User: The target is resolvase from Methylobacterium nonmethylotrophicum.

Target sequence: MAGKMKTGIDPFACKGRQTSIQVRRERARQHAAHVTPVINEVRAGGAMTLRAVADALNARGIPTARGRQWSATQVRRVMTWTA

Starting antibody Fv: VH: EVQLLESGGGLVQPGGSLRLSCAASGLTFSDYRMTWVRQAPGKGLEWVSGINAYGTKTYYADSVKGRFTISRDNSKNTLYLQMNSLRAEDTAVYYCAKDPLSFPGFDYWGQGTLVTVSS VL: DIQMTQSPSSLSASVGDRVTITCRSSQGGDIDLAWYQQKPEKAPQSLIYAGDLLESGVPSRFSGSGSGTDFTLTISNLQPEDFATYYCQQQGDSSSTFGGGTKVEIK

Modelled complex:
Amino acid sequence: MAGKMKTGIDPFACKGRQTSIQVRRERARQHAAHVTPVINEVRAGGAMTLRAVADALNARGIPTARGRQWSATQVRRVMTWTA
Amino acid sequence: EVQLLESGGGLVQPGGSLRLSCAASGLTFSDYRMTWVRQAPGKGLEWVSGINAYGTKTYYADSVKGRFTISRDNSKNTLYLQMNSLRAEDTAVYYCAKDPLSFPGFDYWGQGTLVTVSS
Amino acid sequence: DIQMTQSPSSLSASVGDRVTITCRSSQGGDIDLAWYQQKPEKAPQSLIYAGDLLESGVPSRFSGSGSGTDFTLTISNLQPEDFATYYCQQQGDSSSTFGGGTKVEIK
């Protein structure tokens, strides 16, 4: 049973919150970088709309960062992270 | 620097044929979908035809289907449009355009080549 | 296929004005809409893609907005070089469609 440090002014509390934001941003970038080559491949092969790209990713079983189905909006969001 | 240069336009009689070319440079041509867009004098833009990066899927506007054939030679970085059974309404400046990898649209355009179909 | 209704077909404006051009798509969809600028006797140039993203080198006075079937190009603080014809374009699965164009003229 690990005790937790309890202070009125904890210098790590602010740094921990900033670190968590940085971790979430880095995870989003890593996921976007992982998926972008697949997006480029399906577009080169004939998926001409963002919706068609989403459908191709879903057909391949590739999940979003949150483990969900792709939508055109999610494809756009991923592509703007890598821009 | 990406450059697209159309050629092969000219004056042709109705029922005639022309082959347009688009020479591409400054890019890995085989990565990109390519498109022909035309513009009749004093009129707006009209999408004509598209082709995937591999040359295995082709698409045509209803107005040209069965008369025009898009193709590409990735070893020569060249896009083609074979136009048969030409009609007066095919008179236009023909542009080739590049579809980017990231988003739908046409990020680079050639300067165009004029096709005039007249008796 | 998709039909695009672009309005107005022309407008007159002065340097410094804010102008708005609209496009309506016959099919609701995602953000596959682009905007192009064309000056007389020149090829079109890409201006905005994915509904609201500016191409490299495009001034921030240009902005895109909208969703579903209704999209808008706005030019704030109109400059002399902005007098041109503007086209929207919707990408479909097997075709593409341009709007009819909007000529922006000096008043």

Model: All structures and outcomes here come from computational predictions judged at the binding interface, not from measurements.

User: With each chain numbered sequentially, what does heavy-chain R33V+Y59I+S102L do?

Model: Predicted affinity falls sharply. In the starting design, heavy-chain R33 hydrogen-bonds to the backbone of target A47 and joins heavy-chain Y59 against target M48, while heavy-chain S102 only grazes the target. The variant has no reliable modelled pose. Shorter side chains may fail to reach M48, but no single substitution can be blamed. The starting design remains the current lead.

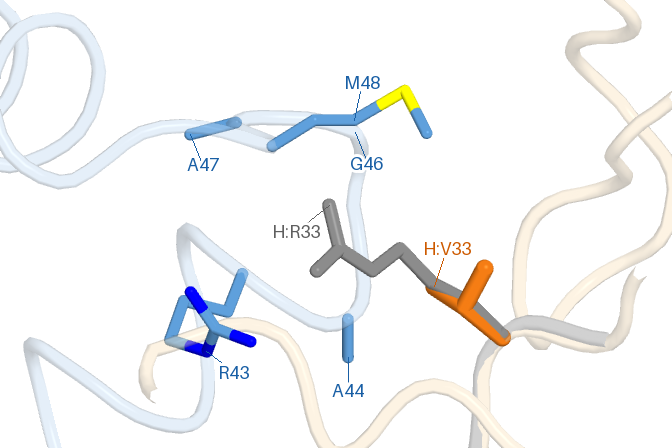
Heavy-chain R33V is overlaid on the earlier pose near target R43, A47 and M48, with the old side chain gray, the new one orange and target residues blue. Here and below, any dashes link polar atoms that lie close in one sampled model; the text goes by what most predictions agree on, which may be fewer bonds.

User: What about heavy-chain Y54E+F103D?

Model: Predicted affinity is far lower, so the pair is dropped. Heavy-chain Y54 lies against target A44 and G45, and heavy-chain F103 against target R76 and M79. The variant cannot be placed with confidence, plausibly because carboxylates are costly to bury where aromatic rings sat.

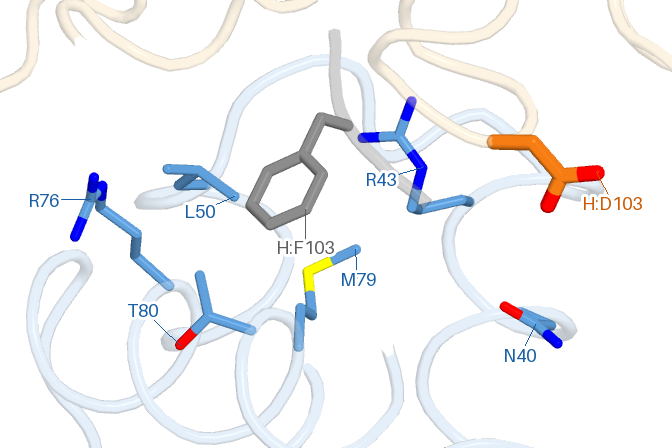
Heavy-chain F103D is overlaid on the earlier pose near target R43, R76 and M79.

User: How does heavy-chain K57N+L101Y fare?

Model: Predicted affinity falls steeply, and the current lead stands. Heavy-chain K57 only brushes target G45, whereas heavy-chain L101 in CDR-H3 rests on target N40 and hydrogen-bonds through its backbone to target R43. A bulky ring might disturb that loop, but there is no dependable pose to check.

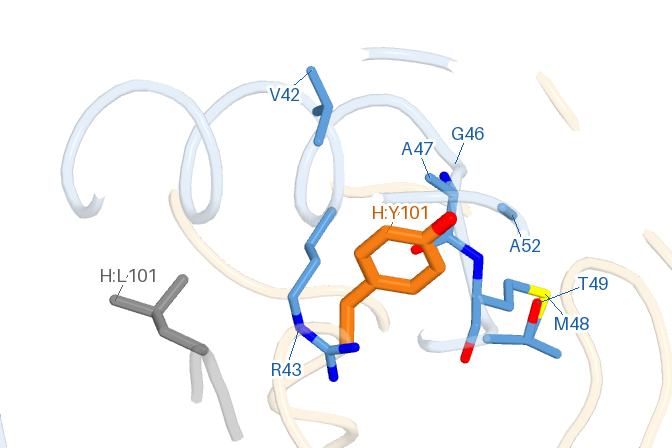
Heavy-chain L101Y is laid onto the earlier pose, with target V42, R43 and M48 drawn.

User: And light-chain I31R?

Model: Predicted affinity rises, making this the current lead. Both isoleucine and arginine at this CDR-L1 position lie against target R76. The arginine also brings two positive charges close together, which is normally unfavorable, so the contacts do not explain the gain.

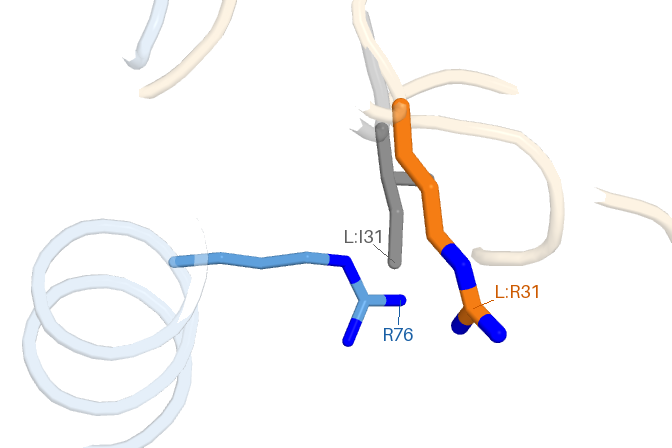
Light-chain I31R is shown beside target R76.

User: What happens with heavy-chain Y54V+P104E and light-chain D32S?

Model: Predicted affinity is much lower, and none is kept. In the current lead, light-chain D32 sits against target T49 and L50 and hydrogen-bonds to the latter's backbone. Heavy-chain Y54 covers target A44 and G45, while heavy-chain P104 skims target R43 and M48. No trustworthy pose emerges. Serine may be too short for the aspartate's bond, though the lost ring or added charge could matter as much.

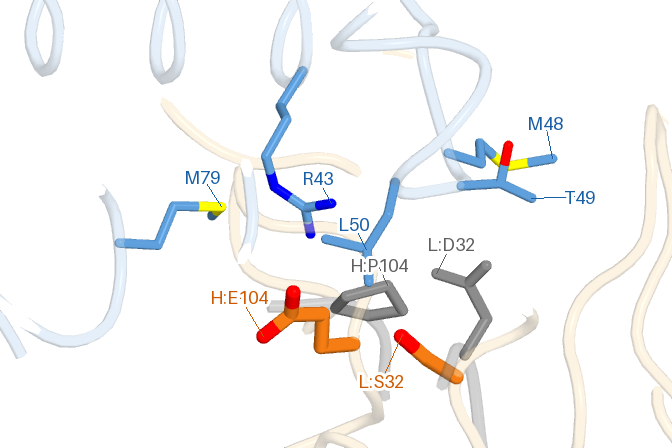
Light-chain D32S and heavy-chain P104E are overlaid on the earlier pose near target R43, M48, T49 and L50.

User: What does heavy-chain R33I with light-chain S94I give?

Model: A large fall in predicted affinity leaves the current lead in place. In that design, heavy-chain R33 hydrogen-bonds to the backbones of target R43 and A47, and light-chain S94 hardly reaches target M48. An isoleucine side chain cannot make those bonds, and its branching may fit poorly, but the variant's placement is uncertain.

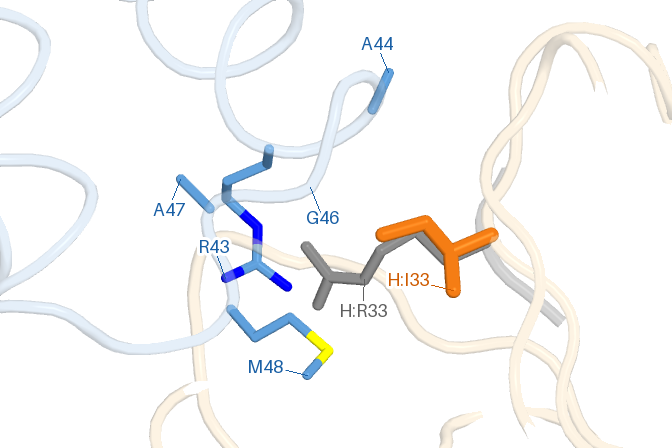
Heavy-chain R33I is laid onto the earlier pose near target R43, A47 and M48.

User: How about heavy-chain L101R+S102T?

Model: Predicted affinity is higher, and both substitutions carry forward. Heavy-chain R101 keeps the leucine's contact with target N40 and its backbone bond to target R43. Heavy-chain T102, where serine made only glancing contact, hydrogen-bonds to target N40, bonds through its backbone to R43 and leans on target M79. Elsewhere, heavy-chain R33 loses its bond to target A47. Threonine's hydroxyl and methyl seem suited to this partly polar, partly greasy patch, although this step does not isolate it.

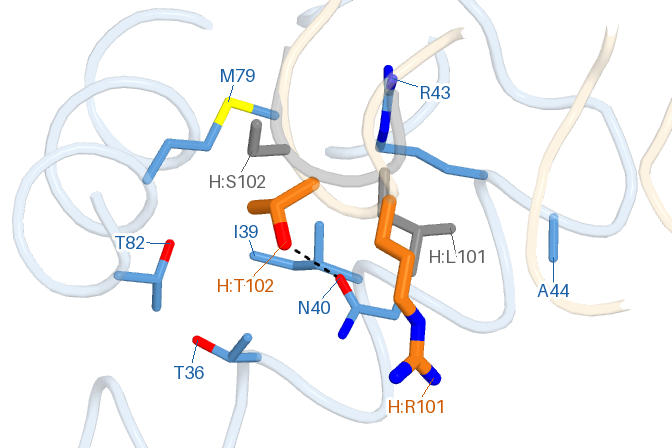
Heavy-chain L101R+S102T is shown with target I39, N40, R43 and M79.

User: What comes of heavy-chain R33W+Y59R?

Model: Predicted affinity falls, so the pair is set aside. Heavy-chain W33 still bonds to the backbone of target R43 and touches target M48, but heavy-chain R59 gives up the tyrosine's packing on M48 and finds no stable partner. Heavy-chain N52 also loses contact with target G45, and heavy-chain T102 loses its bonds to target N40 and R43, suggesting that the disturbance spreads between loops.

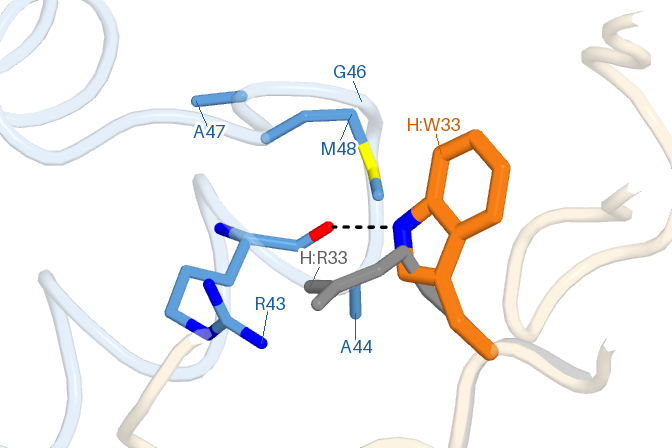
Heavy-chain R33W is shown with target R43, G46 and M48.

User: And heavy-chain Y59Q with light-chain D52T+D93G?

Model: Predicted affinity falls a long way, and the current lead is unchanged. The step removes the heavy-chain Y59 ring from target M48, the light-chain D52 salt bridge to target R76 and the light-chain D93 side chain beside its hydrogen-bond partner, target T49. With no credible pose for the variant, any of these could be responsible.

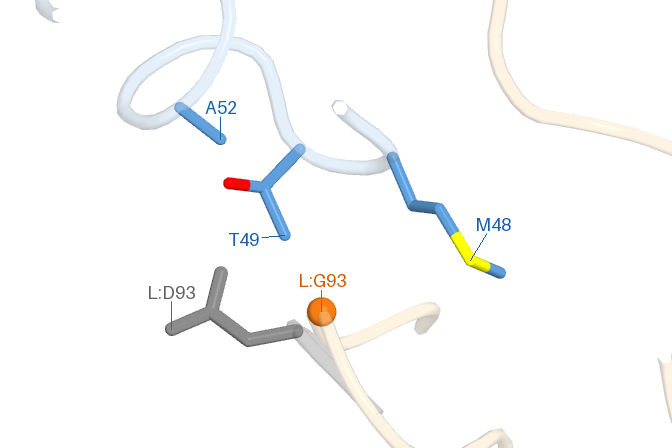
Light-chain D93G is overlaid on the earlier pose near target M48, T49 and A52.

User: What is the effect of heavy-chain R33Y with light-chain D30N?

Model: Predicted affinity is far lower, so neither stays. Heavy-chain R33 lies against target R43 and M48, and light-chain D30 against target A72. The variant's position is unresolved. A rigid ring may fit badly, or losing a negative charge may hurt near this arginine-rich surface.

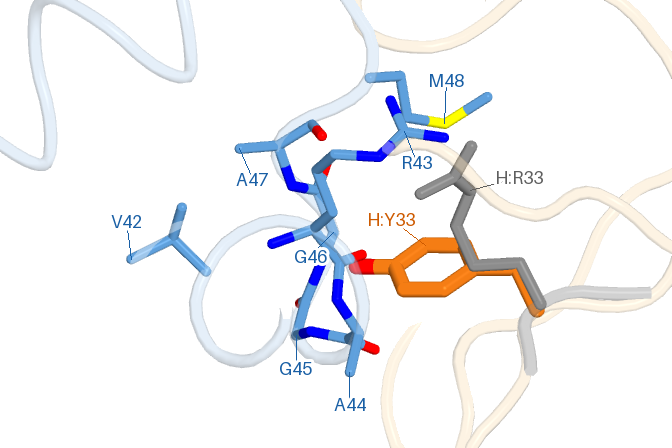
Heavy-chain R33Y is laid onto the earlier pose beside target V42 through M48.

User: How does heavy-chain R101Q+F103A with light-chain R31A turn out?

Model: Predicted affinity falls heavily, and the variant is discarded. In the current lead, heavy-chain R101 contacts target N40, heavy-chain F103 contacts target M79 and A83, and light-chain R31 contacts target R76. The alanines probably strip away useful packing, though no firm pose confirms it.

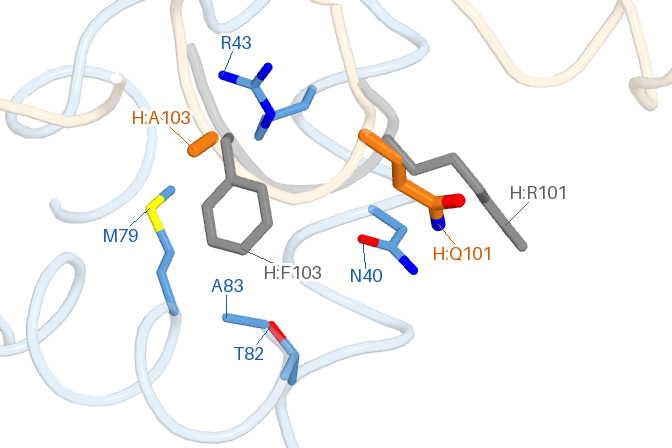
Heavy-chain R101Q+F103A is overlaid on the earlier pose near target N40, R43, M79 and A83.

User: What about heavy-chain R33G+P100R?

Model: Predicted affinity rises, and this becomes the current lead. Heavy-chain G33 has no lasting target contact, so the arginine's packing and hydrogen bond go, along with its like charge beside target R43. Heavy-chain R100 keeps the proline's backbone bond to R43. Heavy-chain N52 and Y59 gain hydrogen bonds to the backbones of target A44 and G46 respectively, and light-chain D30 gains a salt bridge to target R51. Packing is lost between heavy-chain P104 and target M79, and between light-chain A50 and target R76. The loops may be settling into a better fit, through either substitution or both.

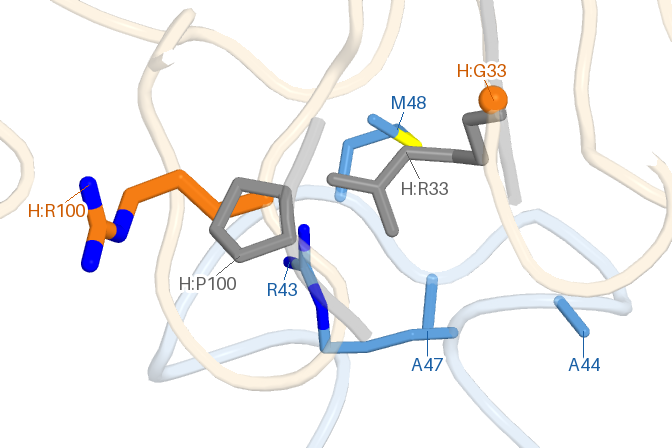
Heavy-chain R33G+P100R is shown with target R43, A44, A47 and M48.

User: What does heavy-chain R101K do?

Model: Predicted affinity is essentially unchanged, and arginine stays. Lysine makes the same contact with target N40 and the same backbone bond to target R43, so either long, positive side chain appears to serve.

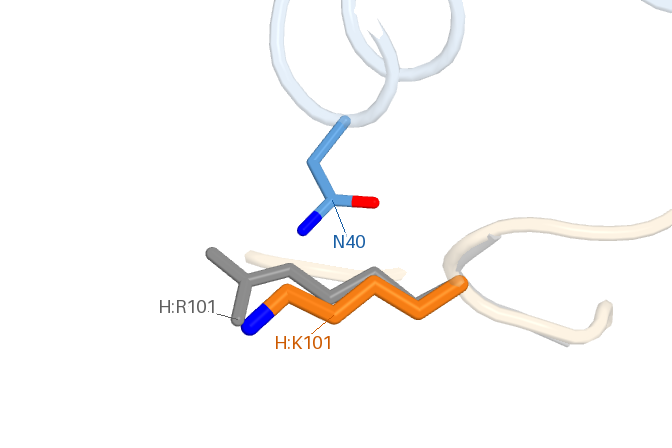
Heavy-chain R101K is shown beside target N40.

User: And heavy-chain F103I with light-chain D93S?

Model: Predicted affinity holds about level, so the current lead is retained. Heavy-chain I103 still touches target M79 but loses the contact with target T80 and the backbone bond to target R43. Light-chain S93 lacks the aspartate's bond to target T49, and the light-chain D30 bridge to target R51 disappears. New contacts may compensate: heavy-chain D99 forms a salt bridge with R43, heavy-chain Y54 bonds backbone to backbone with target A44, and heavy-chain T102 reaches target I39.

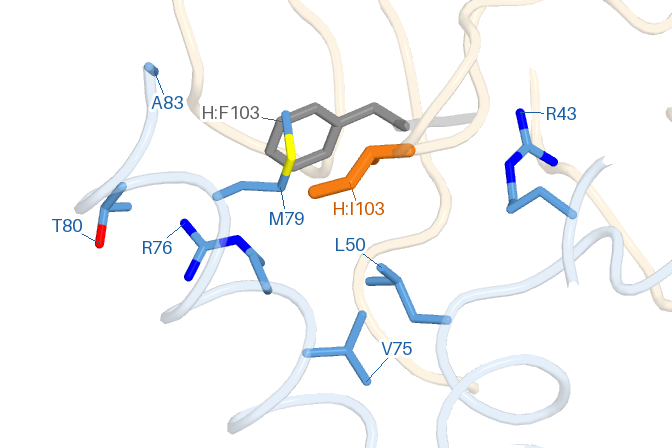
Heavy-chain F103I is shown with target R43, V75, M79 and T80.

User: How does heavy-chain F103T with light-chain G92D compare?

Model: Predicted affinity is lower, and neither is adopted. Heavy-chain T103 keeps the backbone bond to target R43 and contact with target M79, but no longer reaches target T80. Light-chain D92, like the glycine, only skirts target M48 and T49. Some packing appears elsewhere, including heavy-chain Y59 on M48. It may be outweighed by threonine's smaller hydrophobic surface or the aspartate's unpaired charge.

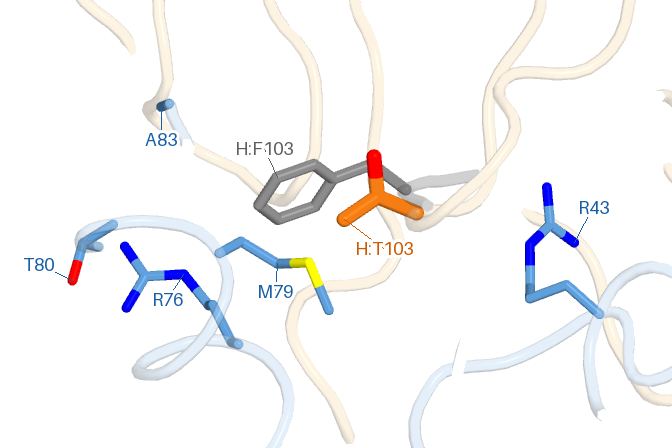
Heavy-chain F103T is shown with target R43, R76, M79 and T80.

User: What happens with light-chain Y49F+A50L+L53F?

Model: Predicted affinity is higher, and all three join the current lead. Light-chain F49, a framework residue, rests on target M79, whereas tyrosine only grazed target A83. Light-chain L50 keeps the alanine's backbone bond to target R76 and adds packing against target L50, R76 and M79. Light-chain F53 extends the leucine's contact with target T80 to R76 and M79. Together they appear to cover this helix face more fully with hydrophobic side chains, though their shares cannot be separated. Heavy-chain D99 also gains a salt bridge to target R43, heavy-chain Y54 a backbone bond to target A44, and heavy-chain T102 contact with target I39.

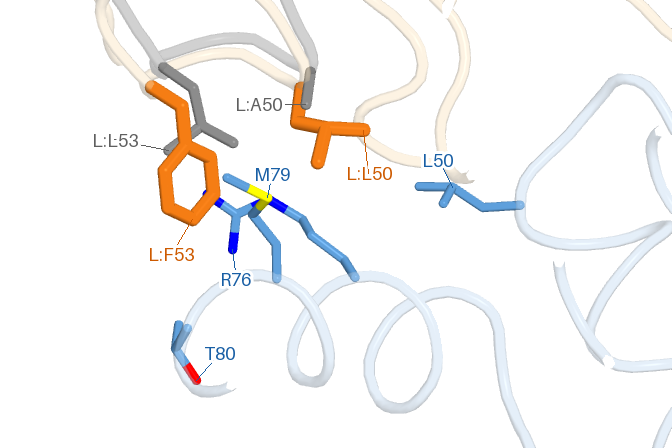
Light-chain A50L+L53F is shown with target L50, R76, M79 and T80.

User: Which design is best overall?

Model: The one from that step, with predicted affinity far higher than the start and a confidently modelled interface. It carries heavy-chain R33G+P100R+L101R+S102T and light-chain I31R+Y49F+A50L+L53F.

Final sequence: VH: EVQLLESGGGLVQPGGSLRLSCAASGLTFSDYGMTWVRQAPGKGLEWVSGINAYGTKTYYADSVKGRFTISRDNSKNTLYLQMNSLRAEDTAVYYCAKDRRTFPGFDYWGQGTLVTVSS VL: DIQMTQSPSSLSASVGDRVTITCRSSQGGDRDLAWYQQKPEKAPQSLIFLGDFLESGVPSRFSGSGSGTDFTLTISNLQPEDFATYYCQQQGDSSSTFGGGTKVEIK

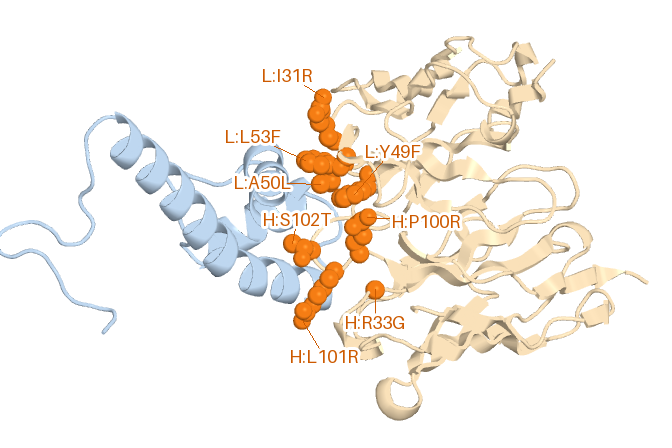
The whole final complex shows the target in pale blue, the binder in pale orange and side chains that differ from the start as orange spheres.

User: What does this target want from a binder?

Model: The predictions favor hydrophobic cover around target M79, supplied by heavy-chain F103 and light-chain F49, L50 and F53. Beside it, target R76 pairs with acidic light-chain D52 and lies against light-chain position 31, where arginine is preferred to isoleucine despite its charge.

Target R43 is the polar anchor, held by heavy-chain D99 and the backbone of heavy-chain positions 100 to 103. In that loop, arginine or lysine suits position 101, and a small, hydroxyl-bearing threonine at 102 bonds to target N40. Target residues A44 to L50 take packing and hydrogen bonds from aromatic heavy-chain Y54 and Y59, polar heavy-chain N52, and acidic light-chain D32 and D93.

The predictions disfavor small or polar residues at heavy-chain 103, where isoleucine is tolerated, and replacing heavy-chain Y54 or Y59 or light-chain D32 or D52. At heavy-chain 33, they favor the variant with glycine over those with branched or aromatic side chains. These last preferences all come from combined substitutions, so each is tentative for any one position.